# Reading a nanobody interface on TPD1 protein homolog 1-like, one swap at a time

The target is TPD1 protein homolog 1-like, from Pentapetalae.

Target sequence: MNRIGGECSKDDVAIYQGPTEPLPDGVPTYTVQILNVCASDCSISDIHVSCGWFSSARLVNPSVFRRIYYDDCLVNDGNALGPGDGISFQYANSFPYPLSVSAVSC

Starting nanobody, the first parent: QVQLQESGGGLVQAGGSLRLSCAASGNLSSNGVMGWYRQAPGKERELVASILFFGYAIYADSVKGRFTISRDNAKNTVYLQMNSLKPEDTAVYYCAAANFSSSSFSFYKEESYDYWGQGTQVTVSS

Structure prediction before any mutation:
Amino acid sequence: MNRIGGECSKDDVAIYQGPTEPLPDGVPTYTVQILNVCASDCSISDIHVSCGWFSSARLVNPSVFRRIYYDDCLVNDGNALGPGDGISFQYANSFPYPLSVSAVSC
Amino acid sequence: QVQLQESGGGLVQAGGSLRLSCAASGNLSSNGVMGWYRQAPGKERELVASILFFGYAIYADSVKGRFTISRDNAKNTVYLQMNSLKPEDTAVYYCAAANFSSSSFSFYKEESYDYWGQGTQVTVSS
Repeated sequence: MNRIGGECSKDDVAIYQGPTEPLPDGVPTYTVQILNVCASDCSISDIHVSCGWFSSARLVNPSVFRRIYYDDCLVNDGNALGPGDGISFQYANSFPYPLSVSAVSC
Repeated sequence: QVQLQESGGGLVQAGGSLRLSCAASGNLSSNGVMGWYRQAPGKERELVASILFFGYAIYADSVKGRFTISRDNAKNTVYLQMNSLKPEDTAVYYCAAANFSSSSFSFYKEESYDYWGQGTQVTVSS
């Protein structure tokens, strides 16, 4: 557990989610934004998100965000996010999925 | 198509304040980002501050603590409150925006921003 000399941790990745305009057939949509918010100029890769049985009635670009198996979604195809980098996507579902960062690599 | 219109630039003495506004018209969605870049004569355009729809904001190190970005989502307008202005803040300030739809992005890369205003001049005299 390293605090001094600052490697990254799960807390350096922020997830924002909120409702957006529904599909024409009324299915709700949600925007998700996942950001590297590290203050110490760290690069963060292999970001995994706890996502349950995440699925979307609207295709989400799999290189941006995809479920690789139950409760394990991969961010940015595992590629690094530098400080101030992120991904954004929208998904369609009748309820919002609880999303939380489960693993990162520094 | 989105059009961005900046206002609020002008001449100010060092130590003074200005507030810039940028109104967006057209189809800028609620999933986007709005921000400010600036370009001084002979220099490359650089990020000043950006803010996501959900309120997360970032700042260039050179303006942290002096500038504050905010947005009014109902008006599709972003503001930049610039306090404690220095002569080195002299530049043309450009409003920039993007709609992010299933993509990766970087706040610091101009390529992440799809829409740009015409710019407003800020001049800080000593």

Every structure and every binding outcome described here comes from a computer model, not from a laboratory measurement.

## 1. S106E

Ser106 sits in the binder's CDR3 and hydrogen-bonds to the target's Asp85. What happens when S106E puts a longer, negatively charged side chain there?

Prediction: the variant is a poorer predicted binder, so the parent stays. Glu106 still lies against Asp85, but the hydrogen bond is gone and two negative charges now sit close together. Their repulsion is the likely reason.

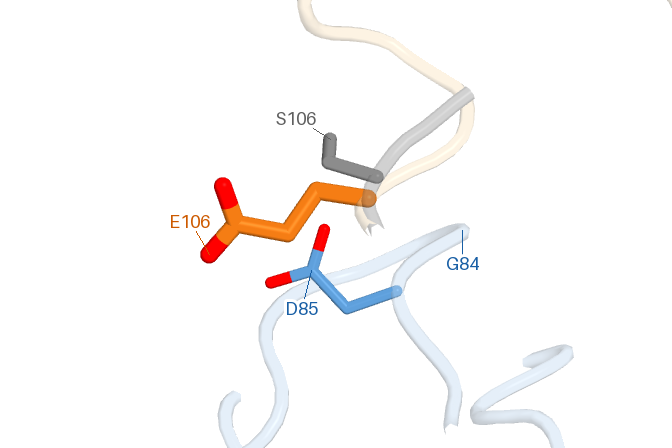
S106E beside target residues Gly84 and Asp85, with the old side chain in gray, the new one in orange and the target in blue. Each close-up shows one of several predicted models, with close polar atoms joined by dashes; some don't hold up in repeat predictions, and the text doesn't count them.

## 2. F107M

Phe107, also in CDR3, pairs backbone to backbone with the target's Gly84 and rests its ring on that same residue. Does F107M, which trades the ring for a flexible, unbranched side chain, help or hurt?

Prediction: the modelled interface improves by a large margin, and F107M becomes part of the new parent. Met107 keeps both contacts with Gly84. Nearby, the binder's Tyr108 gains contact with target Pro83, while Leu52 loses Gln33. A slimmer side chain may simply fit better here, though the contacts explain little of so large a gain.

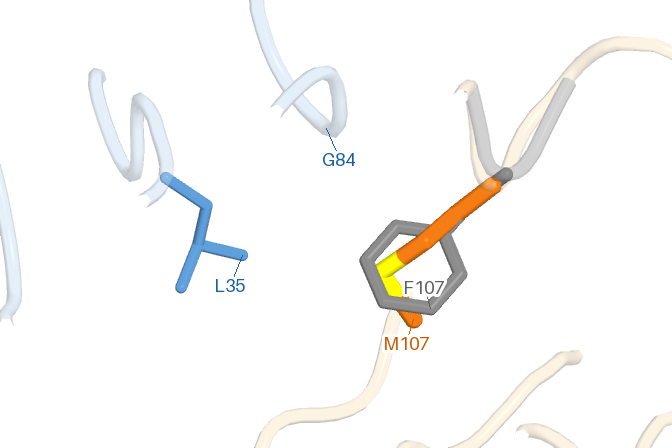
F107M beside target residues Leu35 and Gly84.

## 3. F54L and S103E

Two swaps arrive together. In CDR2, Phe54 covers the target's Tyr16, Gln17, Gly18, Thr31 and Gln33. In CDR3, Ser103 pairs with target Ser88 through its backbone alone. What do F54L and S103E do as a pair?

Prediction: the variant comes out plainly ahead, and both swaps are carried forward. Leu54 gives up Gly18 but keeps the other four neighbors, and its backbone now hydrogen-bonds to Gln33. Glu103 keeps the Ser88 pairing and adds contact with target Val64. Leucine probably suits this patch because it stays greasy while taking less room, but the pair doesn't show which swap matters more.

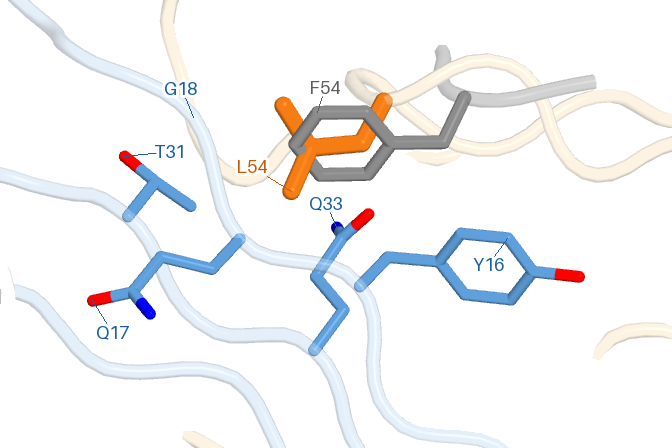
F54L beside target residues Tyr16, Gln17, Gly18, Thr31 and Gln33.

## 4. Y108F

Tyr108 in CDR3 lies against the target's Pro83 and Gly84. Y108F removes only the hydroxyl group and leaves the ring. Is the ring enough?

Prediction: this variant scores below the parent, which remains in place. Phe108 touches the same two residues, while the neighboring Met107 loses its side-chain contact with Gly84. The hydroxyl seems to be worth keeping, but the model shows no target hydrogen bond that would say why.

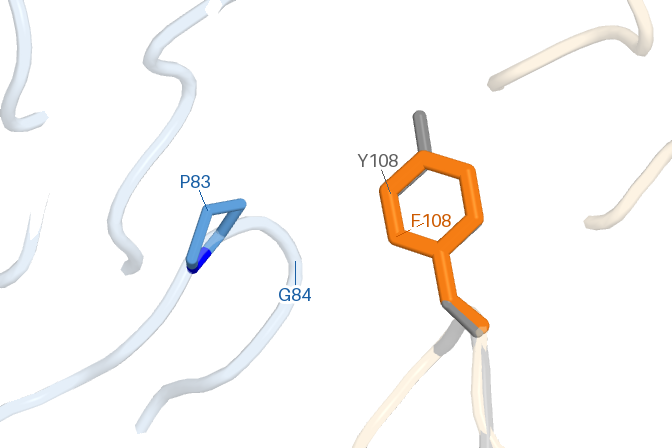
Y108F beside target residues Pro83 and Gly84.

## 5. N31S and L54F

Asn31 in CDR1 hydrogen-bonds to target Ser88 and lies against it. Leu54 touches Tyr16, Gln17, Thr31 and Gln33, with a backbone hydrogen bond to Gln33. What follows from N31S together with L54F, which restores the original phenylalanine?

Prediction: the modelled interface deteriorates, and neither swap is kept. Ser31 trades Ser88 for a backbone hydrogen bond to Gln33. Phe54 regains Gly18 but loses its own backbone bond to Gln33. Elsewhere, the binder's Ser30, Phe53 and Glu103 lose contacts with Gln90, Thr20 and Val64. The bulkier ring may disturb its surroundings, though N31S could share the blame.

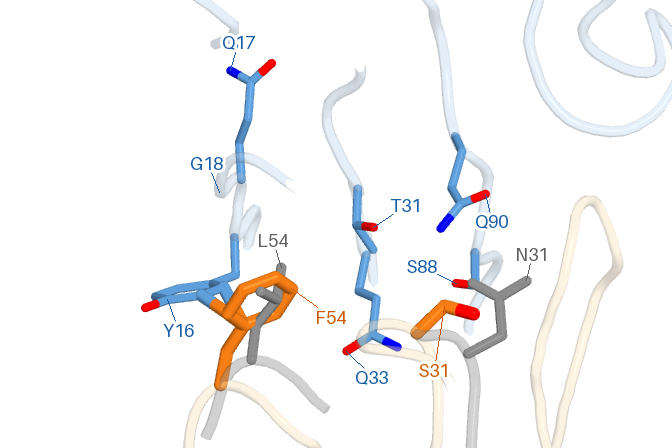
L54F and N31S beside target residues Tyr16, Gln17, Gly18, Thr31, Gln33, Ser88 and Gln90.

## 6. L54Q and F105R

Leu54 keeps the contacts just described. Phe105, in CDR3, lies across the target's Leu35, Gly86, Ile87 and Ser88 and pairs with Gly86 backbone to backbone. Can L54Q and F105R, both polar, take over?

Prediction: the variant falls far behind, and the parent stands. The model settles on no reliable placement for either new side chain, so there are no new contacts to read. A likely reason is that polar glutamine and charged arginine are poor substitutes on greasy ground, but the two effects can't be separated.

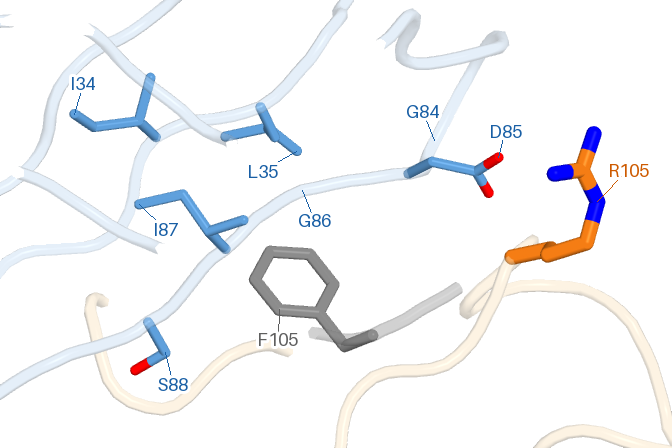
F105R, laid onto the earlier design's pose, beside target residues Ile34, Leu35, Gly84, Asp85, Gly86, Ile87 and Ser88.

## 7. F53Q and F105V

Phe53 in CDR2 rests on target Thr20, and Phe105 holds its place over Leu35, Gly86, Ile87 and Ser88. What if F53Q brings in a polar side chain while F105V keeps a greasy but much smaller one?

Prediction: this is a far poorer predicted binder, and both swaps are dropped. Gln53 only grazes Thr20. Val105 keeps the backbone pairing with Gly86 but loses every side-chain contact. Valine is probably too small to cover what phenylalanine covers, with F53Q perhaps adding to the loss.

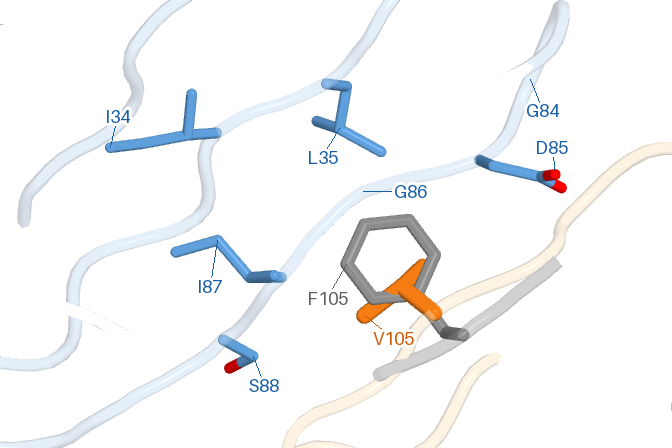
F105V beside target residues Ile34, Leu35, Gly84, Asp85, Gly86, Ile87 and Ser88.

## 8. L54V and E103D

Both swaps shorten a side chain and keep its character. Leu54 spans Tyr16, Gln17, Thr31 and Gln33 on the target; Glu103 reaches Val64 and pairs with Ser88 through its backbone. Do L54V and E103D get by with less reach?

Prediction: the variant scores far below the parent, which is retained. Val54 holds only Tyr16, and Asp103 keeps the backbone pairing but not Val64. The salt bridge between the binder's Lys109 and target Asp85 also disappears. Lost reach is the likely common thread, with the shares of blame unknown.

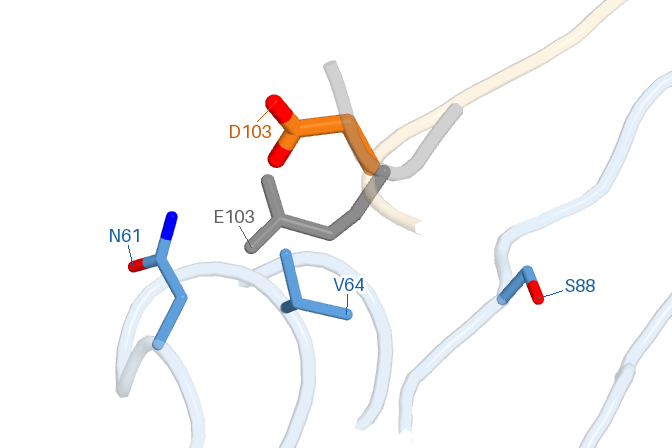
E103D beside target residues Asn61, Val64 and Ser88.

## 9. N31H and E103M

Asn31 hydrogen-bonds to target Ser88, and Glu103 touches Val64 while its backbone pairs with Ser88. What do N31H, which adds a ring, and E103M, which removes a charge, change?

Prediction: the pair comes out behind, and the parent is unchanged. His31 keeps the hydrogen bond to Ser88 and spreads onto Phe89 and Gln90. Met103 keeps its backbone pairing but loses Val64, and Phe105 loses Leu35. Greasiness alone evidently doesn't hold Val64 here; the larger histidine may also shift its neighbors.

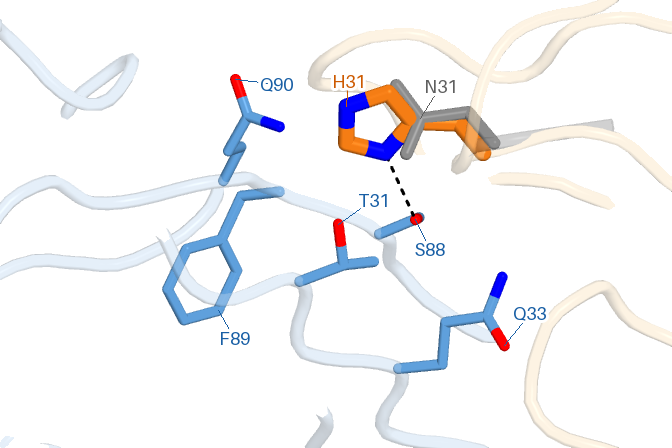
N31H beside target residues Thr31, Gln33, Ser88, Phe89 and Gln90.

## 10. S30R and Y56L

Ser30 in CDR1 hydrogen-bonds to target Gln90. Tyr56 in CDR2 lies against Tyr16, Leu35 and Val37. How does the interface respond to S30R, long and positive, with Y56L, greasy but without a ring?

Prediction: the modelled interface is much worse, and neither swap survives. Arg30 hovers near Pro19, Thr20 and Gln33 without a firm hold. Leu56 keeps Tyr16 and Leu35 and gains Gln33, but loses Val37. Leucine's smaller surface may be part of the reason, though S30R clouds the reading.

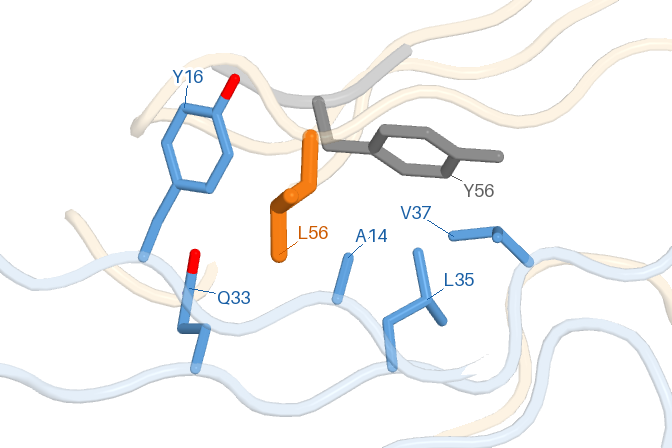
Y56L beside target residues Ala14, Tyr16, Gln33, Leu35 and Val37.

## 11. N31D and F105D

Asn31 again begins with its hydrogen bond to target Ser88, and Phe105 with its broad contact over Leu35, Gly86, Ile87 and Ser88. What do two new negative charges, N31D and F105D, do?

Prediction: the variant drops far below the parent, which stays. Neither aspartate gets a trustworthy position in the model. At 105, a small charged group replacing a large greasy one, with Asp85 nearby on the target, is the likelier problem, but N31D isn't cleared.

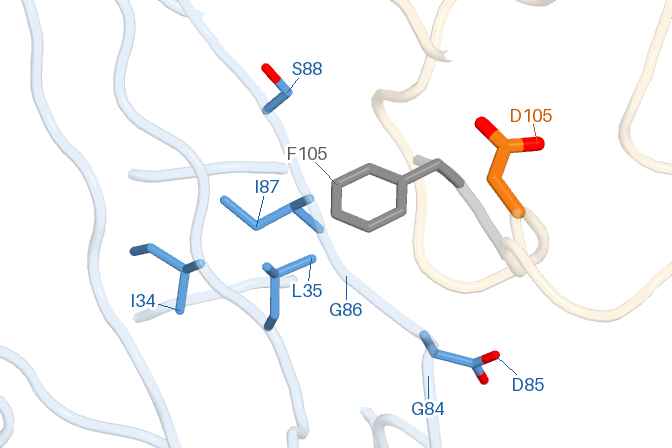
F105D beside target residues Ile34, Leu35, Gly84, Asp85, Gly86, Ile87 and Ser88.

## 12. L54F and F105Y

L54F returns, this time with F105Y, which keeps the ring at 105 and adds a hydroxyl. Leu54 and Phe105 start from their usual target contacts. Is tyrosine close enough to phenylalanine?

Prediction: it is a poorer predicted binder than the parent, and nothing is carried forward. Tyr105 keeps the Gly86 pairing and touches Gly86, Ile87 and Ser88, but loses Leu35. Phe54 loses Gln17 and its backbone bond to Gln33. The added hydroxyl may sit poorly against greasy Leu35, although L54F may account for part of the drop.

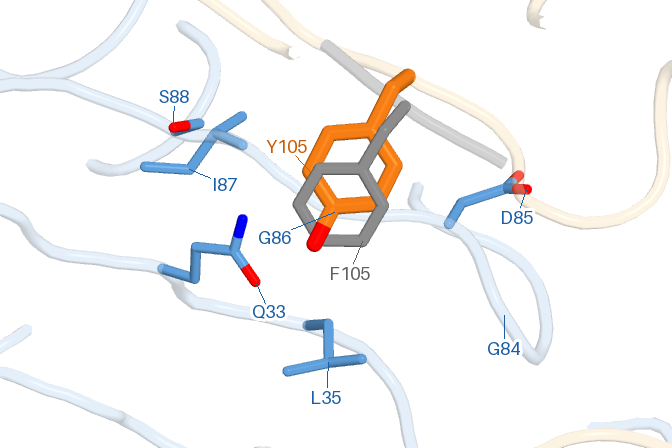
F105Y beside target residues Gln33, Leu35, Gly84, Asp85, Gly86, Ile87 and Ser88.

## 13. S104H and F105N

Ser104 in CDR3 only brushes the target's Gly86 and Ile87, next to the well-buttressed Phe105. What becomes of this stretch with S104H and F105N?

Prediction: the variant lands far behind, and the parent holds. His104 finds no lasting target contact, and Asn105 keeps only its backbone pairing with Gly86. Glu103 and Met107 lose their backbone pairings with Ser88 and Gly84. Small, polar asparagine probably can't replace the ring's greasy contact, while the part played by S104H stays open.

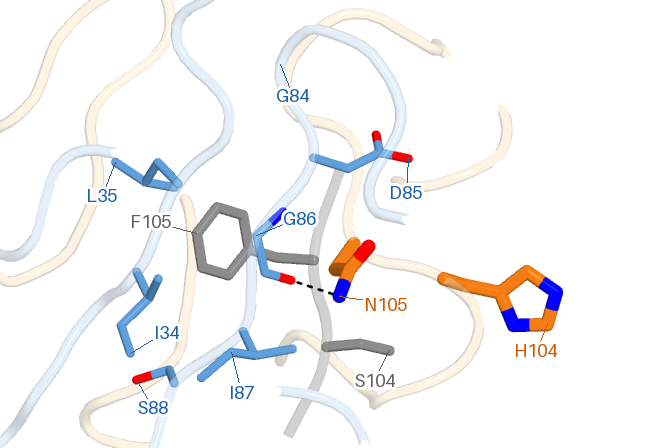
F105N and S104H beside target residues Ile34, Leu35, Gly84, Asp85, Gly86, Ile87 and Ser88.

## 14. F105D and K109R

Lys109 in CDR3 forms a salt bridge with target Asp85. K109R keeps the positive charge, while F105D again replaces the ring with a negative one. Where does the balance fall?

Prediction: binding is expected to be far weaker, and the parent remains. Arg109 keeps the salt bridge, but Asp105 merely skirts Asp85 and Gly86. Phe100 picks up Leu35 and Gly86, which doesn't make up the difference. Lost greasy contact and repulsion from Asp85 are the likely reasons.

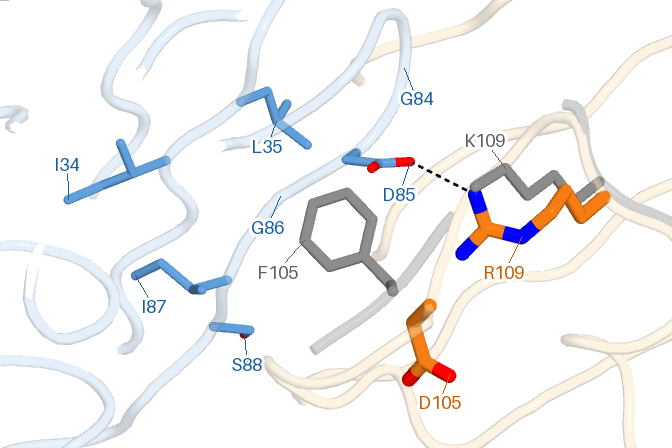
F105D and K109R beside target residues Ile34, Leu35, Gly84, Asp85, Gly86, Ile87 and Ser88.

## 15. S30K and K109N

Here a positive charge appears at one site and vanishes at another. Ser30 hydrogen-bonds to target Gln90; Lys109 bridges to Asp85. What do S30K and K109N add up to?

Prediction: the variant is roughly level with the parent, which is kept. Lys30 touches Thr20 and forms a salt bridge with target Glu21, while Asn109 has no stable contact. One salt bridge gained and one lost may roughly cancel.

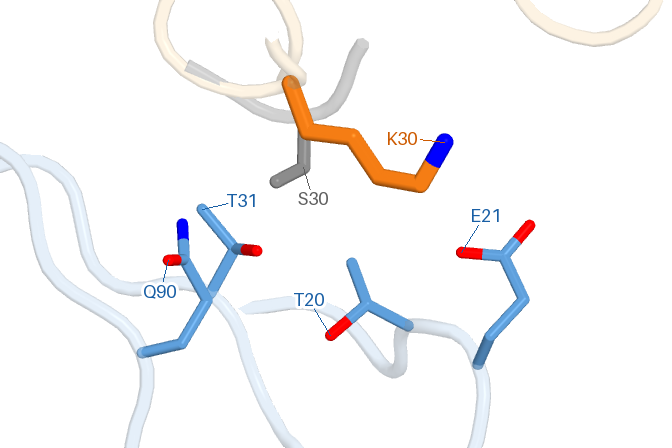
S30K beside target residues Thr20, Glu21, Thr31 and Gln90.

## 16. L28N and S104T

Leu28 in CDR1 has no stable target contact, and Ser104 only brushes Gly86 and Ile87. Can L28N and S104T matter from such loose positions?

Prediction: the variant scores plainly above the parent, and both swaps are adopted. Asn28 still touches nothing firmly. Thr104 stays loosely placed, now near Asn76 as well, and Ser30 loses its bond to Gln90. The contacts don't explain the gain, nor which swap brings it.

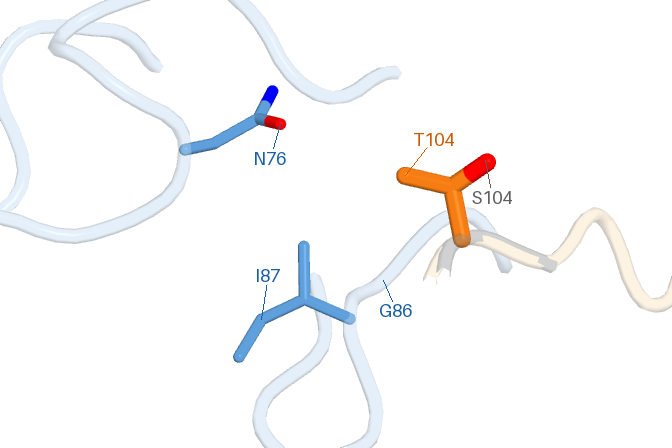
S104T beside target residues Asn76, Gly86 and Ile87.

## What this target wants from a binder

The last variant is the overall best, predicted to be far better than the start. It carries L28N, F54L, S103E, S104T and F107M.

Final design: QVQLQESGGGLVQAGGSLRLSCAASGNNSSNGVMGWYRQAPGKERELVASILFLGYAIYADSVKGRFTISRDNAKNTVYLQMNSLKPEDTAVYYCAAANFSSETFSMYKEESYDYWGQGTQVTVSS

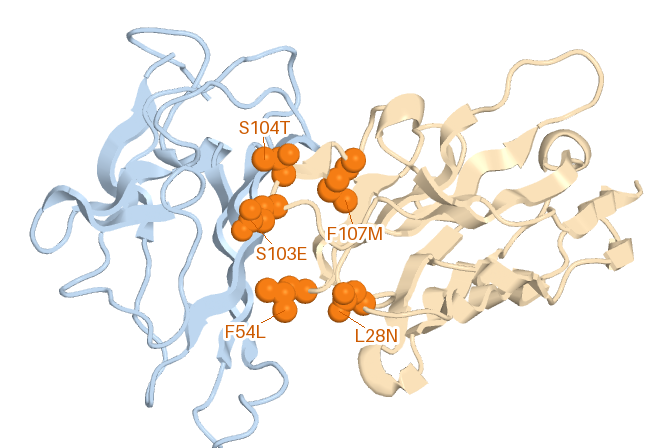
The whole final complex, with the target in pale blue, the binder in pale orange and the side chains that differ from the start as orange spheres.

The predictions favor a large, greasy ring at binder position 105, over the target's Leu35, Gly86, Ile87 and Ser88. Every replacement tried there falls behind, tyrosine less severely than the small or charged ones, though always alongside another swap. Position 107 gives the clearest lesson: methionine alone far outscores phenylalanine beside Gly84. Tyrosine is favored at 108, against Pro83 and Gly84.

In CDR2, leucine looks best at 54, near Tyr16, Gln17, Thr31 and Gln33; phenylalanine, valine and glutamine all appear in losing pairs. Keeping Phe53 and Tyr56 is the safer choice, on less certain evidence.

Around Asp85, small, uncharged Ser106 is preferred to glutamate. A positive charge at 109 can bridge to Asp85, but its loss seems tolerable when Lys30 reaches Glu21. Glutamate at 103 is favored over the shorter aspartate and uncharged methionine, again only in pairs. Asn31 is best left alone on present evidence, and the benefit of Asn28 and Thr104 remains shared and unexplained. Above all, the predictions advise against negative charge near Asp85 and against small or polar side chains at 105.